An arginine projects from a helix of the target, an adenylate kinase-like kinase, and the CDR3 loop of the starting nanobody gathers around it with aromatic rings, an acidic side chain and a backbone hydrogen bond. All structures and effects on binding here are computed, not measured, and reflect how a predictive model judges each interface.

Target sequence: MPAYIDDMRKALGLLRQSERIMVIGCSGGGKSTLSRKLSGRLDLPYFSMDREFFWLPGWVKRSKDEERRLITNVVGSERWLMDGTGPSTFDIRVPRTQLVIWVRMPCWLCLWGICKRAFFHFGRTRPDMAPGCLERVPDREFLTYIWTFEKRFTPLVIAALDKHGPNVPVFQLKSRREVNHLLDLLGAPS

Starting nanobody: EVQLVESGGGVVQPGGSLRLSCAASGFTFNNGNMYWYRQAAGIERELIASITGGGRGSYVDSVKGRFTISRDNSENTMYLQMNSLRAEDTGLYYCAKNYYIDLFGNPDIYIMYIVWGQGTLVTVSS

Modelled complex:
């Protein structure tokens, strides 16, 4: 079992102490928005896996070897906040991580977030995607992916966290209210 | 449109020093994280240092103790002081910045992209 923490105050203390933080969760659940806000409030440099490692311009998928090399380079630095799930990369990310924030929203909320972003970012690069990756209308396959994310990927995430970082604290945020409460308690960006 | 321009590259002997500058220009500029990357021949760009809007630096092991990242927020300029240069430091040095536009005043609806400079060449040779 991952080292879950249930206490918001303990999570706040860890957030303020930590220099290397992972933020994970399903697309559309607010992971990237939270990461951007945490980066500002904690004064940590922000890295988006989709912007940095997974994609080349035009939604061309980067090779696995190059993806891992680039991730290894960034997590080797002293301070970072990195969003992005991708449990196959946890073997190189988690050993360097001091705290994992898991945005674990219900699938319907993730789908609503995807639709909202598609409406407002039509024809533009999404905030959590590489440059030149224009926002497209979600297709059936992608919506099915989001709907099934909890069943398909959560076991992989739990197993990878347990295998590669059994002592790394994991704080779960399961509602928008909890996310907003955490951000309120952290206060304004420094 | 935000544009980044690097300067300060050149040829230097091993053990020497250089100071790189990255000046931002454009219509809108947000304070935020800035980054230095290095690209040696035949390799993709690699992060070497980062700095937050508050001036807090972070380094990869290969440059820690030799390079110092800093910024002047009033001039929207970032610097990289490179000391004790080695031959393996040779490469094209790029600055990068995250740029965010919040739509309709809502931080949950925004556009983000990374702006890259053109690069400045640093050559360390005897």
């Amino acid at each position: 079992m991952p080292a879950y923490i249930d206490d918001m105050r303990k999570a706040l203390g860890l957030l303020r102490q930590s220099e290397r933080i992972m933020v994970i969760g399903c697309s559309g659940g607010g992971k990237s928005t939270l990461s951007r806000k945490l980066s500002g409030r904690l004064d940590l440099p922000y890295f988006s896996m989709d912007r940095e490692f997974f994609w080349l311009p035009g939604w061309v998928k980067r090779s696995k070897d190059e993806e891992r090399r680039l991730i290894t380079n960034v997590v080797g630095s002293e301070r970072w906040l990195m969003d992005g799930t991708g449990p196959s990369t946890f073997d190189i990310r988690v050993p360097r991580t001091q705290l994992v924030i898991w945005v674990r929203m219900p699938c319907w909320l993730c789908l609503w977030g995807i639709c909202k972003r598609a409406f407002f970012h039509f024809g533009r690069t999404r905030p959590d995607m590489a440059p030149g990756c224009l926002e497209r209308v979600p297709d059936r396959e992608f919506l099915t992916y989001i709907w099934t994310f909890e069943k398909r990927f959560t076991p992989l995430v739990i197993a990878a966290l347990d295998k590669h970082g059994p002592n790394v604290p994991v704080f779960q945020l399961k509602s928008r209210r909890e996310v907003n409460h955490l951000l309120d308690l952290l206060g304004a960006p420094s | 449109e935000v544009q980044l321009v690097e300067s300060g590259g050149g040829v230097v002997q091993p053990g020497g020093s250089l100071r790189l500058s990255c000046a931002a220009s454009g219509f809108t500029f947000n304070n935020g994280n800035m980054y230095w990357y290095r690209q040696a021949a035949g390799i993709e760009r690699e992060l070497i240092a980062s700095i937050t809007g508050g001036g807090r630096g972070s380094y990869v092991d290969s440059v820690k103790g030799r390079f110092t990242i800093s910024r002047d927020n009033s001039e929207n300029t970032m610097y990289l002081q490179m000391n004790s240069l080695r031959a393996e430091d040779t490469g094209l040095y790029y600055c990068a910045k995250n740029y965010y536009i919040d739509l309709f005043g809502n931080p949950d609806i925004y556009i983000m992209y990374i702006v890259w400079g053109q690069g400045t060449l640093v050559t360390v040779s005897s």

That arginine is target R36. Numbering runs sequentially along each chain, without an antibody scheme. Every swap is made in the binder, on the parent sequence, meaning the best design so far.

## Step 1: I114L

I114L, in CDR3, is computed to be unfavorable. Isoleucine rests against target R51, whereas leucine finds no lasting partner. A new contact between binder Y110 and target S32 apparently does not compensate.

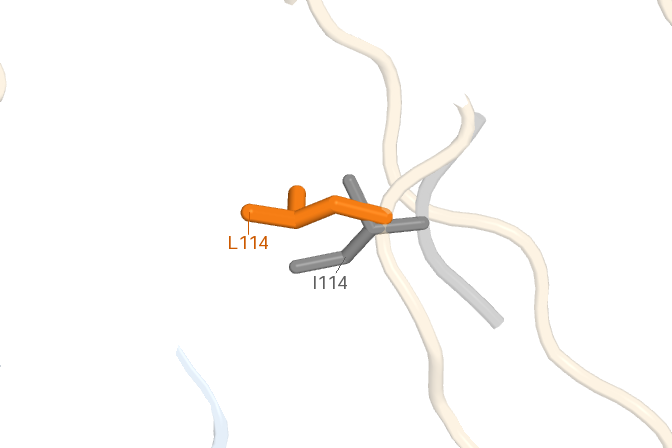
I114L is shown with the old binder laid onto the new pose, the old side chain gray and the new orange; target residues, blue in close-ups, are too distant to appear. Here and below, any dashes link polar atoms that lie close in one sampled model; some don't hold up in repeat predictions, and the text doesn't count them.

## Step 2: S50D+D102E

Together, S50D+D102E are computed to be strongly unfavorable. In the parent sequence, CDR2 S50 lies against target P45 and CDR3 D102 forms a salt bridge with target R36. The variant cannot be placed reliably. A charge beside the nonpolar proline or an overlong acid could be responsible, but neither swap is isolated.

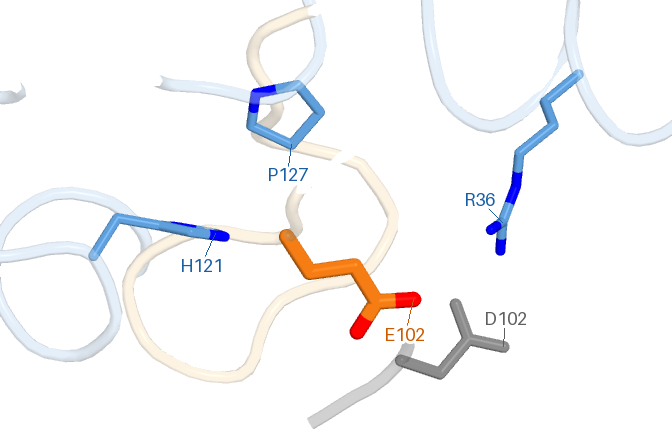
D102E is shown with target R36, H121 and P127, the variant laid onto the earlier pose.

## Step 3: R56Y+M112Q

The pair R56Y+M112Q is computed to be highly unfavorable. CDR2 R56 pairs with target E19, and CDR3 M112 nestles against target Y46, R51 and P127. The swaps remove a positive charge and a hydrophobic side chain, but with no dependable pose for the variant, the cause remains uncertain.

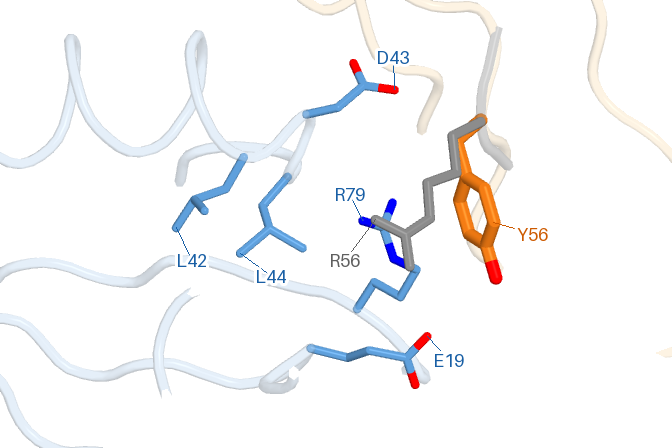
R56Y is shown with target E19, D43 and R79.

## Step 4: Y35W

In CDR1, Y35W is computed to be unfavorable. Tryptophan keeps the contact with target F47 but loses the tyrosine's hydrogen bond to the backbone of target Y46. The pose shifts, separating binder L47, Y100 and M112 from target F47, R36 and R51, respectively. The larger ring probably fits poorly against this strand.

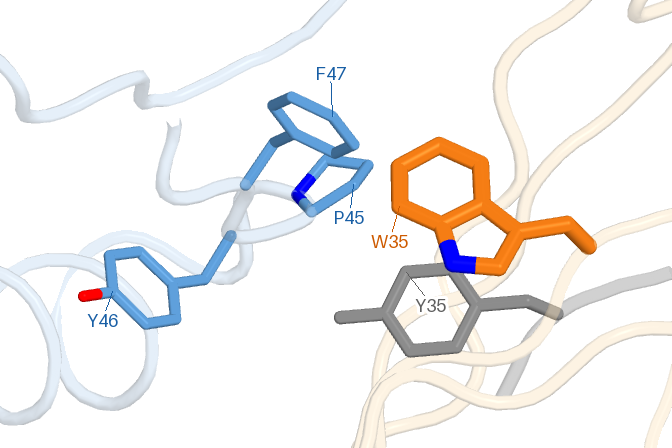
Y35W is shown with target P45, Y46 and F47.

## Step 5: Y100Q

The CDR3 swap Y100Q is computed to be unfavorable. Glutamine hydrogen-bonds to target S32 but gives up the ring's packing against target R36, and binder M112 leaves target R51. Aromatic faces suit arginine's flat, charged group, which may explain why new hydrogen bonds here and elsewhere fall short.

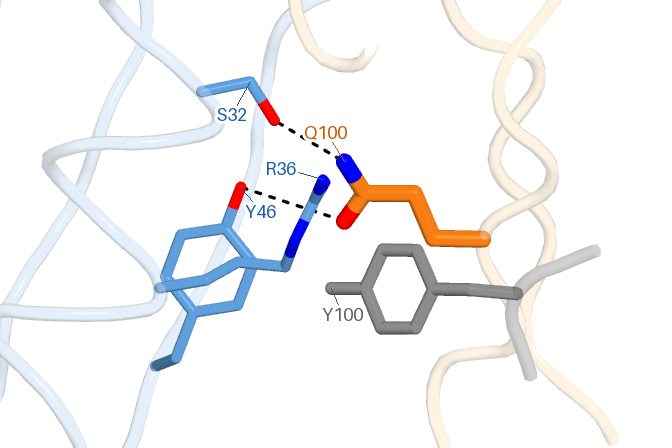
Y100Q is shown with target S32, R36 and Y46, the old binder laid onto the new pose.

## Step 6: I114T

I114T is computed to be favorable and enters the parent sequence. Threonine loses the packing against target R51, just as leucine does, so local contacts do not explain the gain. Farther away, binder S58 gains a hydrogen bond to target E78 as binder Y59 loses one, and binder V60 moves from target S77 to N73.

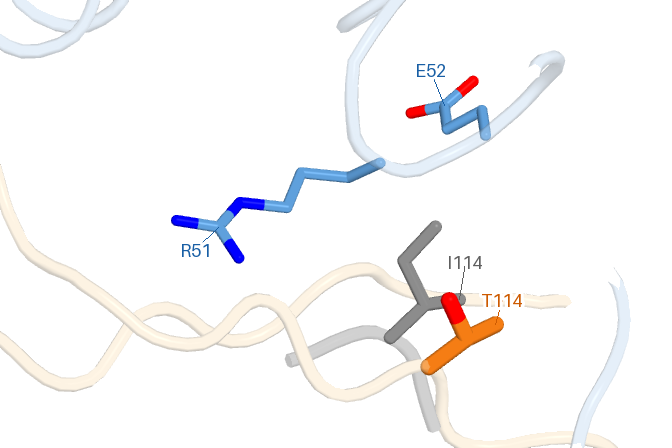
I114T is shown with target R51 and E52.

## Step 7: M112K

Within CDR3, M112K is computed to be unfavorable. Like methionine, lysine lies along target R51, and it adds a salt bridge to target E52. The cost of placing a positive charge beside that arginine may outweigh the new pairing.

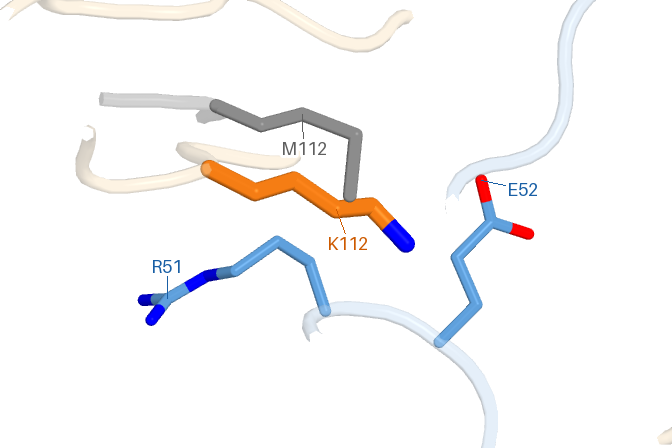
M112K is shown with target R51 and E52.

## Step 8: I109D+I111W

Combining the CDR3 swaps I109D+I111W is computed to be unfavorable. Binder position 109 trades packing against target R117 for a salt bridge to target K116. At binder position 111, previously unengaged, tryptophan reaches target H121, R124 and P127. These added contacts leave the decline unexplained.

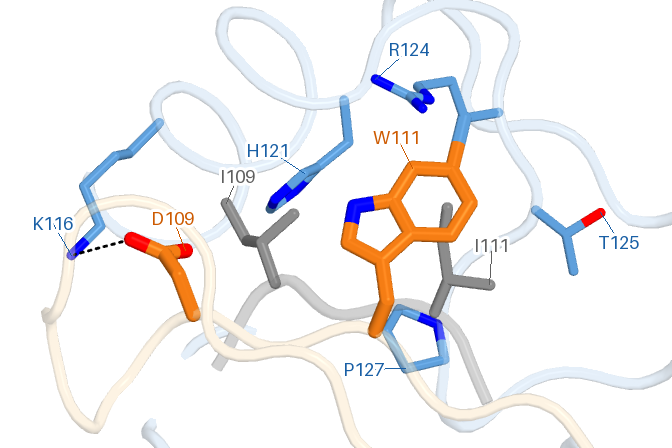
I109D+I111W is shown with target K116, H121, R124 and P127, the old binder laid onto the new pose.

## Step 9: Y100N

Y100N is computed to be unfavorable by a wide margin. The tyrosine lies against target R36 and Y46, while asparagine only grazes R36. Binder M112 again loses target R51. Both amides tried here fall behind tyrosine, suggesting that the ring's area and reach matter.

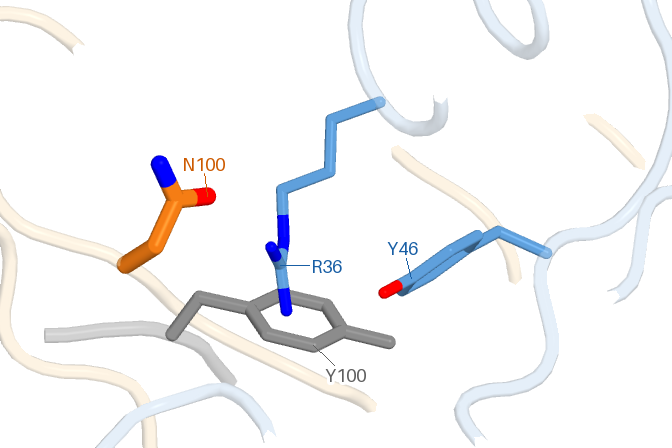
Y100N is shown with target R36 and Y46.

## Step 10: M112Q

On its own, M112Q is computed to be unfavorable. Glutamine stays against target R51 and hydrogen-bonds to target E52, but the pose moves. As with lysine, a polar link to that glutamate seems a poor substitute for hydrophobic surface.

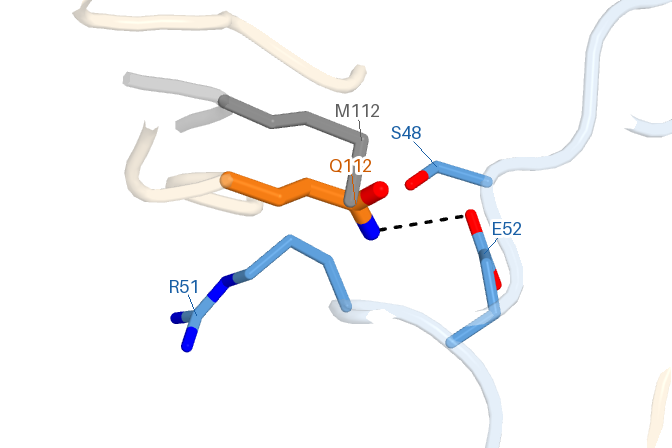
M112Q is shown with target S48, R51 and E52.

## Step 11: G54Y+Y110E

G54Y+Y110E, spanning CDR2 and CDR3, is computed to be unfavorable. At binder position 54, packing replaces a backbone hydrogen bond to target D43. Binder Y110 touches target S32, R36, Y46 and R51, whereas glutamate reaches only R36. Its new salt bridge there accompanies the loss of the one from binder D102, so the acids may compete, although either swap could be responsible.

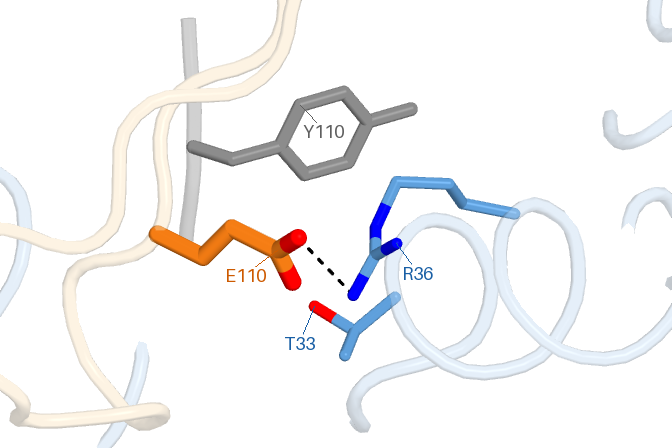
Y110E is shown with target T33 and R36, the old binder laid onto the new pose.

## Step 12: Y35F+G54L

The combination Y35F+G54L is computed to be unfavorable. Phenylalanine still meets target F47 but lacks the hydroxyl that bonds to the target Y46 backbone. Leucine touches target D43 without the glycine's backbone hydrogen bond. Either loss may matter, as may the broken links from binder N33 and E46 to target S39 and R69.

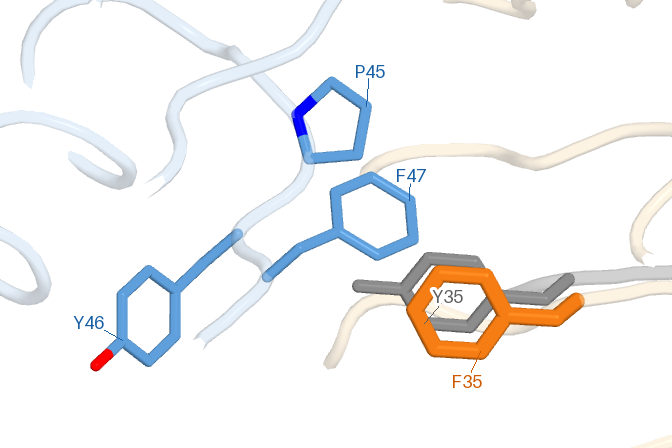
Y35F is shown with target P45, Y46 and F47.

## Step 13: N98Q

N98Q, in CDR3, is computed to be favorable and joins I114T in the parent sequence. Asparagine merely brushes target E52, while glutamine hydrogen-bonds to the backbone of target Y46, plausibly through its extra reach. Binder M112 also gains target Y46, binder D108 pairs with target K37, and binder R56 switches its salt bridge from target E19 to D43.

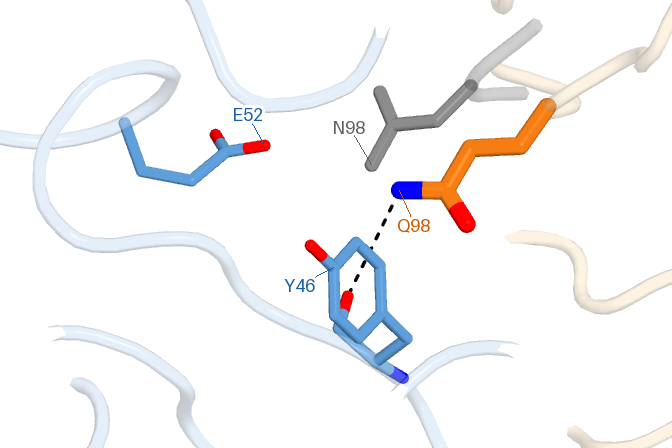
N98Q is shown with target Y46 and E52.

## Step 14: S58N+L103Q

Made together, S58N+L103Q are computed to be unfavorable. In CDR2, asparagine keeps the bonds to the backbone of target E78 and R79 but exchanges a further bond to E78 for one to target S77. Nearby, binder S50 and R56 lose their packing against target P45 and R79. CDR3 position 103 is peripheral before and after, so CDR2 rearrangement is a plausible but unisolated cause.

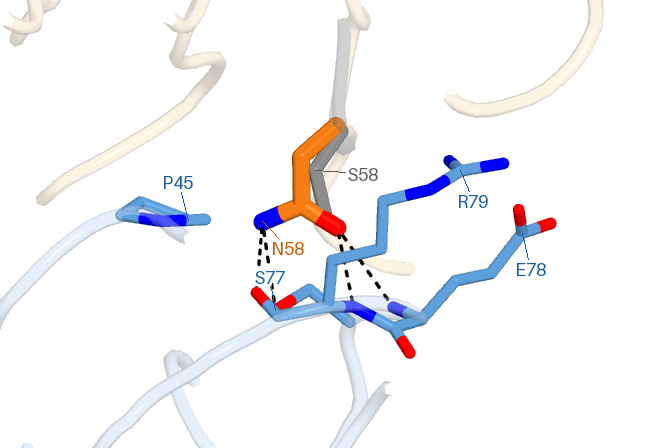
S58N is shown with target P45, S77, E78 and R79.

## Step 15: N31K

In CDR1, N31K is computed to be essentially neutral, and the parent sequence stands. Asparagine has no stable partner and lysine only skims target S190, consistent with a position at the rim of the interface.

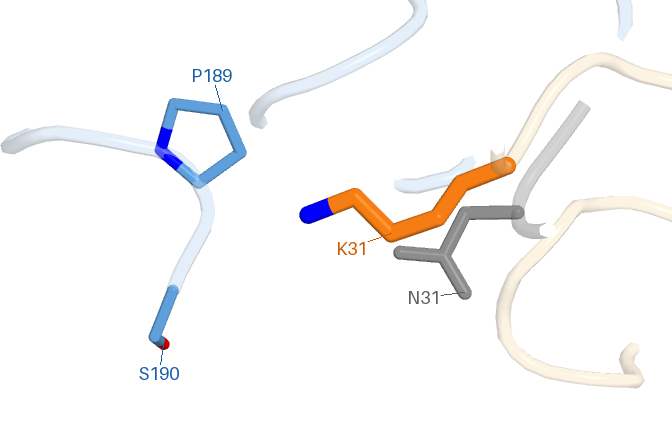
N31K is shown with target P189 and S190.

## Step 16: Q98L

Q98L is computed to make little difference, so glutamine stays. Leucine replaces the hydrogen bond to the target Y46 backbone with packing against the same residue. Reaching that tyrosine may therefore matter more than the type of contact.

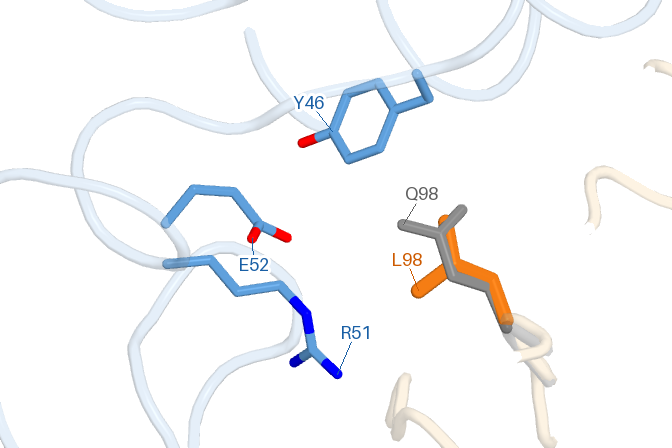
Q98L is shown with target Y46, R51 and E52.

## Step 17: F29D+M112Y

The pair F29D+M112Y is computed to be favorable and is retained. CDR1 position 29 has no persistent target contact in either form. Binder Y112 keeps the packing against target Y46 and R51, loses target P127, and adds a backbone hydrogen bond to R51. Binder R56 regains target E19, while binder T114 loses a hydrogen bond to target R51 present in the parent sequence. A ring beside the arginine is a plausible benefit, but neither swap is tested alone.

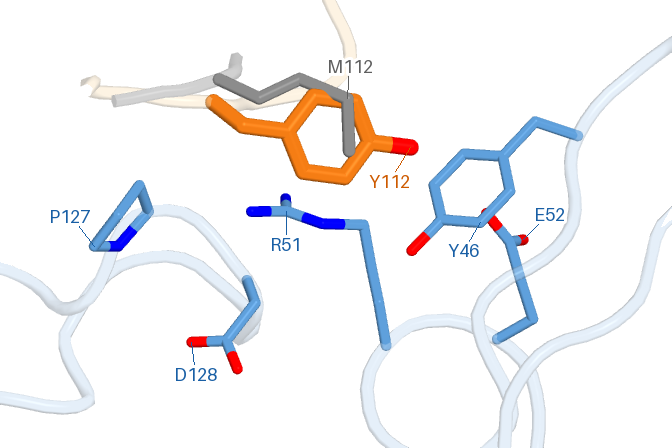
M112Y is shown with target Y46, R51, E52 and P127.

## The resulting interface

The best design carries F29D+N98Q+M112Y+I114T. It is computed to be far more favorable than the start, and its interface is predicted with confidence.

Final nanobody: EVQLVESGGGVVQPGGSLRLSCAASGFTDNNGNMYWYRQAAGIERELIASITGGGRGSYVDSVKGRFTISRDNSENTMYLQMNSLRAEDTGLYYCAKQYYIDLFGNPDIYIYYTVWGQGTLVTVSS

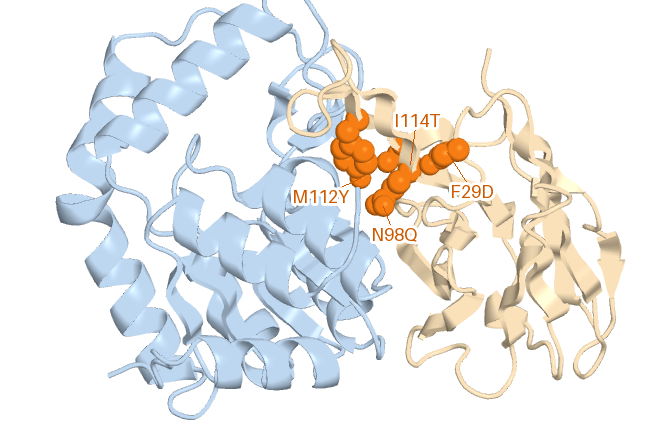
The final complex is shown with the target pale blue, the binder pale orange and side chains that differ from the start as orange spheres.

The predictions favor aromatic side chains against the target's arginines: binder Y100 and Y110 at target R36, supported by the acidic binder D102, and binder Y112 at target R51. The evidence is clearest at position 100. Along the target's Y46 and F47 strand, they favor tyrosine at binder position 35 and a residue at 98 that reaches the strand, either glutamine or leucine. At binder position 114, threonine is preferred to isoleucine or leucine.

The small CDR2 residues S50, T52, G54 and S58 fit against target D43 to P45, E78 and R79, while binder R56 pairs with target E19; swaps in this loop come only in combinations, so individual preferences are less certain. Binder framework residues Y37, E44, E46, L47 and K64 extend the modelled interface, and binder F104 and I109 cover target F120.

The predictions disfavor amides at binder position 100, lysine or glutamine at 112, and tryptophan at 35. Around target R36 and R51, they favor keeping broad aromatic or hydrophobic packing over trading it for another hydrogen bond or salt bridge.